Antibody substitutions against an Amphi-Trp domain-containing protein

The target is an Amphi-Trp domain-containing protein from [Candida] subhashii: MSQKESFELTIKADSSMGDVKELMENVLDLGGTIIEQTPEHNSLEIRLPRGKINDLDVSHVEHLQYVDDSKGETTTW

The starting antibody Fv, numbered sequentially along each chain: VH: EVQLVESGGGLVQPGGSLRLSCAASGFTFSDSFMHWVRQAPGKGLEWVAVVRPARGTTNYADSVKGRFTISADTSKNTAYLQMNSLRAEDTAVYYCSRSDIDEPQYLDYWGQGTLVTVSS VL: DIQMTQSPSSLSASVGDRVTITCRASQDIRKQLAWYQQKPGKAPKLLIYSADTLQSGVPSRFSGSRSGTDFTLTISSLQPEDFATYYCQQGFNIPLGLTFGQGTKVEIK

Predicted starting complex, target first:
Amino acid sequence: MSQKESFELTIKADSSMGDVKELMENVLDLGGTIIEQTPEHNSLEIRLPRGKINDLDVSHVEHLQYVDDSKGETTTW
Amino acid sequence: EVQLVESGGGLVQPGGSLRLSCAASGFTFSDSFMHWVRQAPGKGLEWVAVVRPARGTTNYADSVKGRFTISADTSKNTAYLQMNSLRAEDTAVYYCSRSDIDEPQYLDYWGQGTLVTVSS
Amino acid sequence: DIQMTQSPSSLSASVGDRVTITCRASQDIRKQLAWYQQKPGKAPKLLIYSADTLQSGVPSRFSGSRSGTDFTLTISSLQPEDFATYYCQQGFNIPLGLTFGQGTKVEIK
């Protein structure tokens, strides 16, 4: 599975713990993985199979940022 | 081909310290998670710790928190386990293992293990 | 904490037998479960990940399944080289942390 892409999600400030759990489950159901959660920045790092970002429910996501995974660096759009 | 080679095991007294190394090759180290898993003689597997080399983030089993420190040096493709305040119950074969960043929860390659004996 | 309860703790079977090993998670872990094989004196080897996906190079006689929080490893026709201890392992924790079952020792009669 070398065709996954990394994303960093900033979660909307008014999201409940249940909302975040549903987002994580949606990522897993799309064949993705949860790499890291950073609560102090209200952010979640995920990986998804190529093209699956388009199927993610982003209703609780304020910002979505593609991450260049060659060295763990982020690329801002 | 992926290789993981542990070193640094040995005999140490209770309360002592020991540092294990895991030299890695055959994969992109920064695209991985590095784990330590131990097995006491005649017992099952116990996960010990994980480090993400790309970010330096770590997590530990409750049994070793505050005593063990996992780390990684990306310039040397090597993970480490610093074990302090060792106890008899830490006696085990210590395996280094890795997971791919795409499947961080599954340990697809393992080293041969290095024995740590904590005894008076 | 997520606990993994594995059964049986040991079993004896003949070559050609169908063998099943079960693992129960203490809470819903979705499909985040792996099975490992460990032969005496060797490191564990990943057999199955994501509950039912066979790792590359693993014989097709091995299979995994999930029913809720109950997971099953099946060896359809036991071979002499399948003498080993088998472990399940969950990886559902965030932040990442793993838990193994207690293991099931399979002995060939």

All structures and effects on binding described here are computed predictions, not measurements.

The first variant, light Pro95→Met, ranks far higher than the starting design and becomes the incumbent. The proline, in CDR-L3, has no consistent contact with the target, and the methionine only grazes target Glu36 and Gln37. Nearby, light Phe92 gains target Glu25, while light Ile94 stops packing against target Met24 and Ile34. Such modest new contacts hardly explain the gain. Removing proline frees the backbone and restores an amide hydrogen, which may let the loop settle differently.

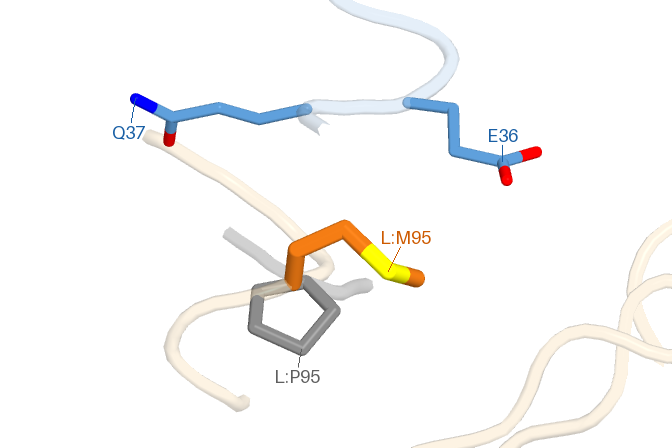
Light Pro95→Met, with the old side chain in gray, the new one in orange, and target Glu36 and Gln37 in blue. These views use one predicted model apiece and draw its polar contacts as dashes; only those that persist from model to model count as bonds in the text.

Light Arg30→Lys is predicted to weaken binding relative to the incumbent. In CDR-L1, the arginine lies against target Glu25 and forms a salt bridge with target Asp29, both in a helix. Lysine keeps these interactions and adds packing against target Leu28 and Asp29, so the contacts do not explain the loss. Arginine's broad, flat guanidinium group may suit this acidic patch better than a compact amine.

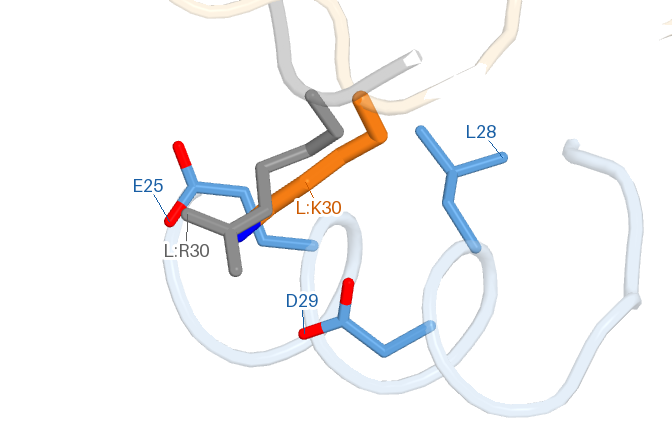
Light Arg30→Lys beside target Glu25, Leu28 and Asp29.

With light Phe92→Met, predicted binding is reduced. The aromatic ring in CDR-L3 covers Met24, Glu25 and Leu28 on the same target helix, whereas methionine retains only Leu28. Both side chains are hydrophobic, but a thin, flexible chain probably covers this surface less effectively.

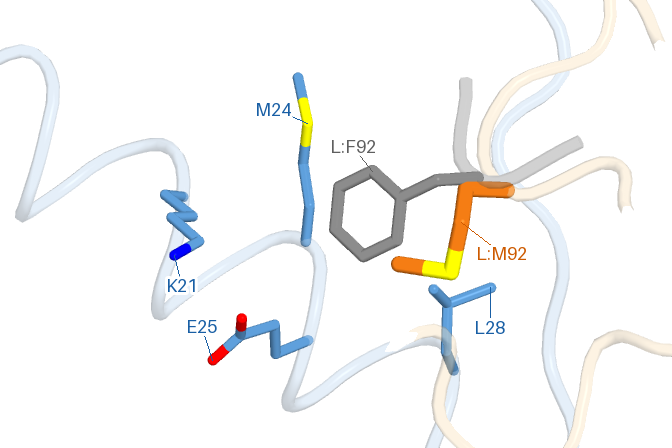
Light Phe92→Met with target Lys21, Met24, Glu25 and Leu28.

Light Leu96→Gly is strongly favored by the calculation and joins light Met95 in the new incumbent. Neither leucine nor glycine makes a lasting target contact from this CDR-L3 position, so the effect appears indirect. Light Asn93 now meets target Ile34, light Arg30 reaches target Leu28, and heavy Ile101 gains a backbone hydrogen bond to target Arg47. In exchange, heavy Thr57 loses its hydrogen bond to target Glu36, and heavy Ile101 and Asp102 lose packing against target Ile35 and Lys4, respectively. Glycine allows backbone angles that other residues resist, and may let the loop fit more comfortably.

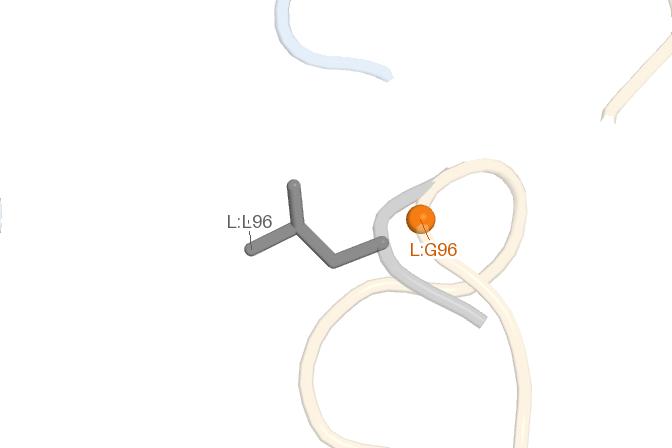
Light Leu96→Gly, with the old binder overlaid on the new pose and no target residue close enough to draw.

Heavy Asp102→Ser ranks lower than this new incumbent. The aspartate, in CDR-H3, touches and hydrogen-bonds to target Ser2, makes a backbone hydrogen bond to target Lys4, and forms a salt bridge with target Arg47. Serine preserves only the backbone bond. Losing the charge pair and the Ser2 contact is the likely cost, even though heavy Thr57 regains its bond to target Glu36.

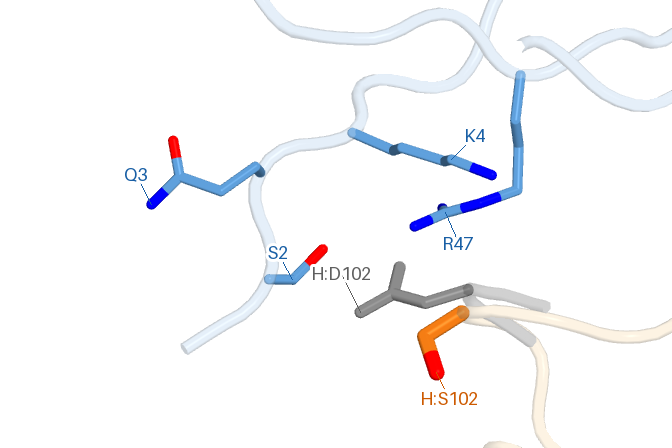
Heavy Asp102→Ser among target Ser2, Gln3, Lys4 and Arg47.

The light Phe92→Leu variant is expected to be a weaker binder. In the incumbent, the ring rests against target Lys21, Met24 and Leu28, while leucine merely brushes target Leu28 and Ile34. Together with the methionine result, this suggests that the position needs the reach and flat face of a ring as well as hydrophobicity.

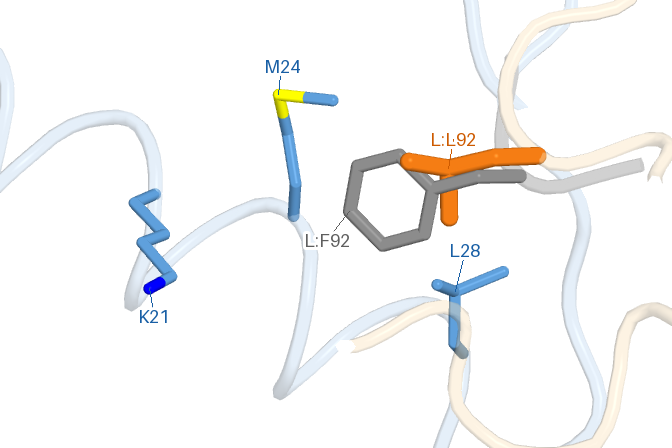
Light Phe92→Leu beside target Lys21, Met24 and Leu28.

Light Arg30→Gly greatly reduces predicted binding. The salt bridge to target Asp29 and the packing against target Glu25 disappear, leaving a faint contact with target Leu28. Light Phe92 also loses target Lys21. Light Asp28 now sits close to target Asp29, so the substitution plausibly trades an attraction for a repulsion between acids.

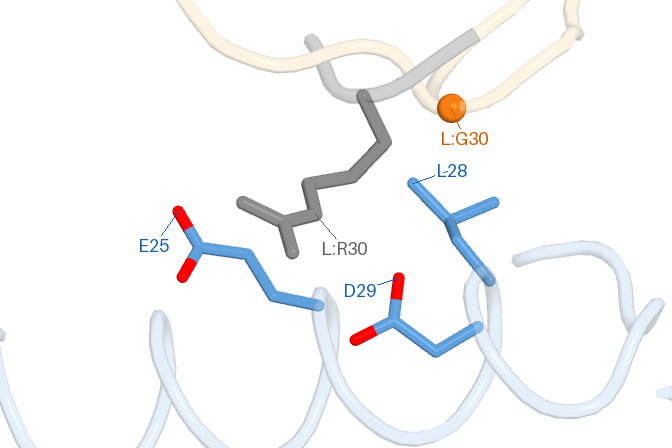
Light Arg30→Gly with target Glu25, Leu28 and Asp29.

Light Arg30→Tyr ranks far below the incumbent. Tyrosine is large enough to keep the packing against target Leu28, but it gives up target Glu25 and cannot form the salt bridge with target Asp29. Light Phe92 again loses target Lys21. Since both uncharged replacements fare very poorly and lysine carries a milder penalty, positive charge seems to matter more here than bulk.

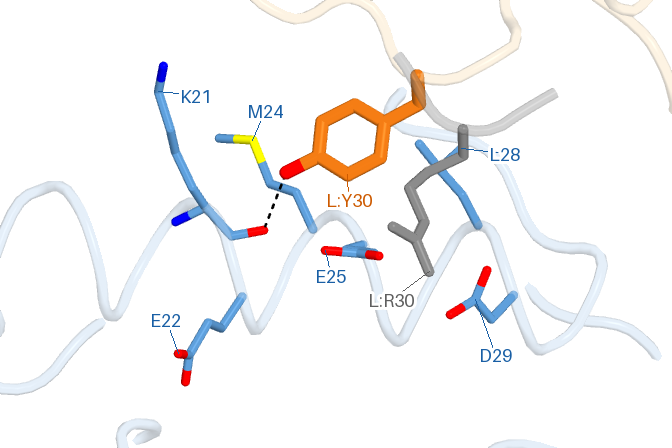
Light Arg30→Tyr near target Lys21, Glu22, Met24, Glu25, Leu28 and Asp29.

The calculation strongly disfavors light Ile94→Arg. This CDR-L3 isoleucine pairs backbone to backbone with Ile34 of a target strand and leans against neighboring Ile35. Arginine touches target Ile34 and hydrogen-bonds to its backbone, but the original pairing and the Ile35 contact are gone, and the pose shifts. Heavy Ile101 leaves target Arg47 for Ile35, and heavy Asp102 loses its bond to target Ser2. A long, charged side chain is probably hard to accommodate against this hydrophobic stretch.

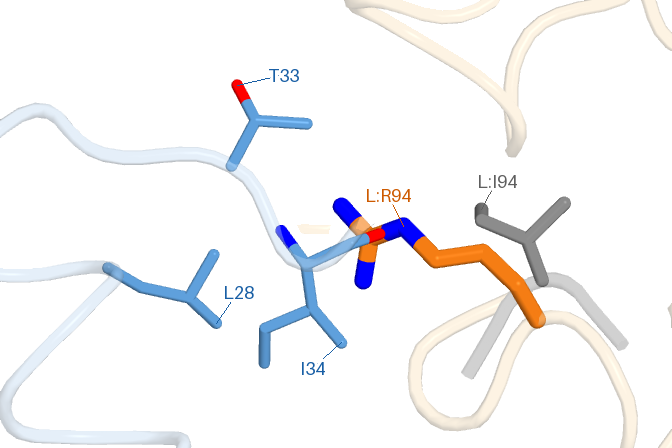
Light Ile94→Arg with target Leu28, Thr33 and Ile34, the old binder overlaid on the new pose.

Heavy Pro104→Trp is predicted to weaken binding sharply. The CDR-H3 proline sits against target Thr33. Tryptophan keeps that contact, adds a hydrogen bond to it and reaches target Leu28. The rest of the loop suffers, however: heavy Ile101 and Asp102 lose their hydrogen bonds to target Arg47 and Ser2, respectively, and heavy Glu103 loses its salt bridge with target Lys4. The small, rigid proline may serve mainly to position its neighbors.

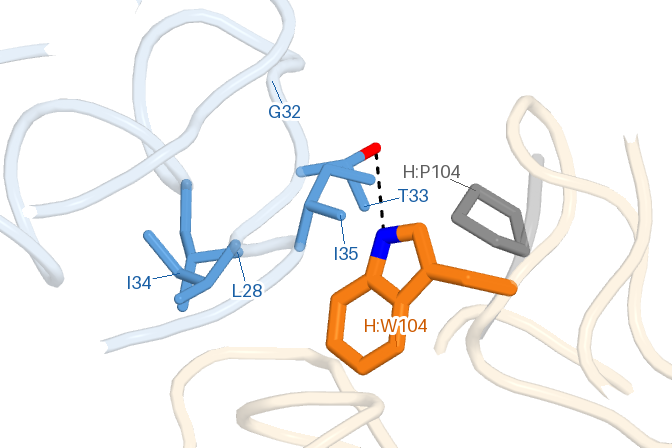
Heavy Pro104→Trp beside target Leu28, Gly32, Thr33, Ile34 and Ile35.

Heavy Asp102→Trp is expected to give a much weaker binder. Tryptophan retains the backbone bond to target Lys4 and spreads across target Lys4, Arg47 and Glu73. Like serine, though, it forfeits the salt bridge with target Arg47 and the bond to target Ser2, and light Phe92 also loses target Lys21. Added surface apparently cannot replace well-placed polar interactions.

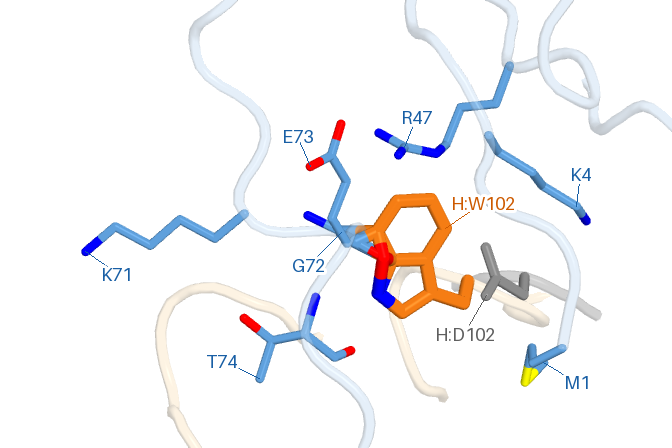
Heavy Asp102→Trp with nearby target residues including Lys4, Arg47 and Glu73.

Light Asn93→Phe ranks lower than the incumbent. The CDR-L3 asparagine contacts target Ile34, and phenylalanine keeps this while adding target Met24. Meanwhile, adjacent light Phe92 loses target Lys21, heavy Arg52 approaches the like-charged target Arg47, and heavy Arg52 and Arg55 gain salt bridges with target Asp69. These mixed changes offer no clear cause for the decline.

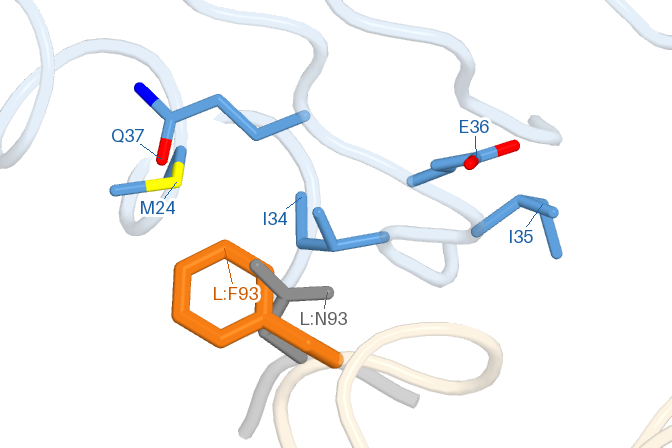
Light Asn93→Phe near target Met24, Ile34, Ile35, Glu36 and Gln37.

For light Ile94→Phe, predicted binding is greatly reduced. The backbone pairing with target Ile34 is lost, and the new residue only skims target Ile34 and Ile35. Light Asn93 also parts from target Ile34, and heavy Asp102 loses its bond to target Ser2. Phenylalanine is hydrophobic like isoleucine, so size or shape is the likelier problem.

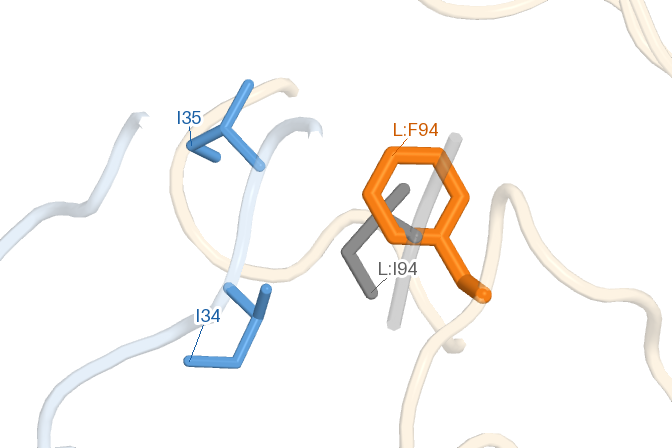
Light Ile94→Phe beside target Ile34 and Ile35.

Light Ile94→Trp is heavily disfavored by the calculation. Tryptophan still lies against target Ile35 and hydrogen-bonds to the backbone of target Ile34, though no longer backbone to backbone. Farther away, light Arg30 loses target Leu28, and heavy Ile101 and Asp102 lose their hydrogen bonds to target Arg47 and Ser2. As with arginine and phenylalanine, a large side chain may keep the loop from seating against the strand.

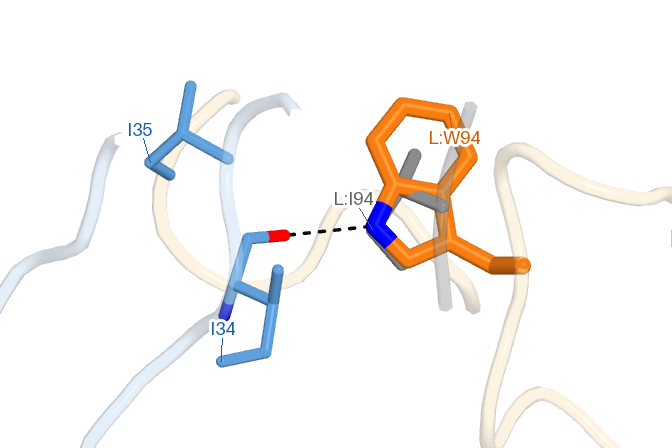
Light Ile94→Trp with target Ile34 and Ile35, the old binder overlaid on the new pose.

Light Ile94→Pro leaves predicted binding essentially unchanged, and the incumbent stays. Proline, which has no amide hydrogen, loses the backbone pairing and the packing against target Ile35, keeping only a slight touch on target Ile34. The heavy-chain hydrogen bonds to target Arg47 and Ser2 go too, so those losses need not be costly in themselves. A new salt bridge from heavy Asp100 to target Lys71 and contact between heavy Ile101 and target Ile35 may compensate. Compactness seems to be what separates isoleucine and proline from the other residues tried here.

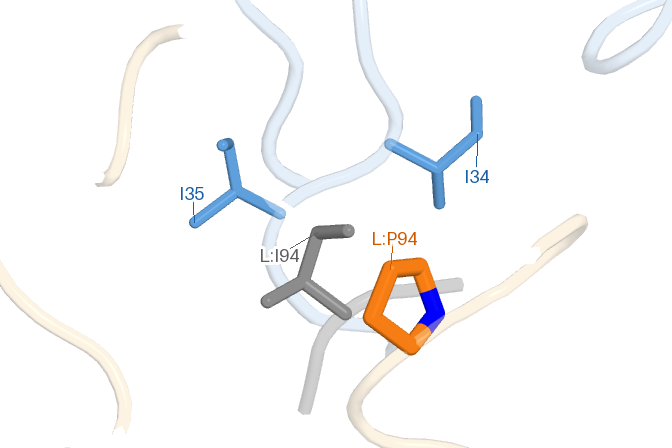
Light Ile94→Pro beside target Ile34 and Ile35.

The best design overall is light Pro95→Met + light Leu96→Gly, which ranks far higher than the start and has a confidently predicted interface: VH: EVQLVESGGGLVQPGGSLRLSCAASGFTFSDSFMHWVRQAPGKGLEWVAVVRPARGTTNYADSVKGRFTISADTSKNTAYLQMNSLRAEDTAVYYCSRSDIDEPQYLDYWGQGTLVTVSS VL: DIQMTQSPSSLSASVGDRVTITCRASQDIRKQLAWYQQKPGKAPKLLIYSADTLQSGVPSRFSGSRSGTDFTLTISSLQPEDFATYYCQQGFNIMGGLTFGQGTKVEIK

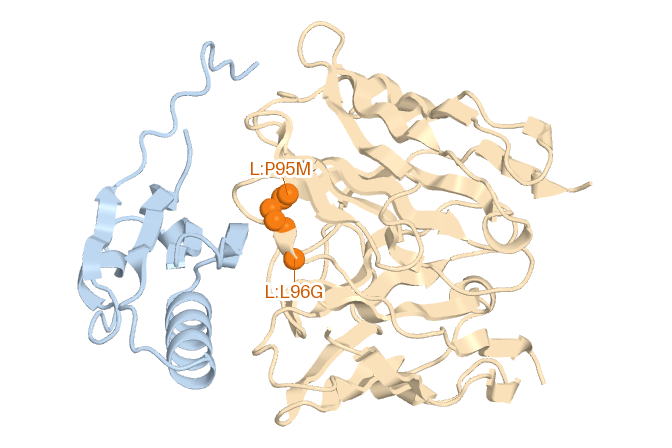
The final complex, with the target in pale blue, the binder in pale orange, and the side chains changed by light Pro95→Met + light Leu96→Gly as orange spheres.

The predictions favor a binder whose CDR-L3 lies closely along the target strand at Ile34 and Ile35. In the final model, light Ile94 pairs backbone to backbone with target Ile34, and light Met95 does the same with target Ile35 while resting against Ile35 and Glu36. The preferred loop has a compact residue at light 94, methionine rather than proline at light 95, and glycine at light 96, which seems to help without touching the target.

On the target helix, the predictions favor arginine at light 30, paired with target Asp29, and phenylalanine at light 92, spanning target Lys21, Met24 and Leu28. In CDR-H3 they favor aspartate at heavy 102, facing target Arg47 and Ser2, and proline at heavy 104. Heavy Glu103 pairs with target Lys4, heavy Arg52 and Arg55 with target Glu45, and heavy Phe33 contacts target Ile35, although no variant tests these positions.

The changes to avoid, by these predictions, are removing the charge at light 30 or heavy 102, replacing the ring at light 92 with an aliphatic chain, and adding bulky side chains at light 93, light 94 or heavy 104, even where they make new local contacts.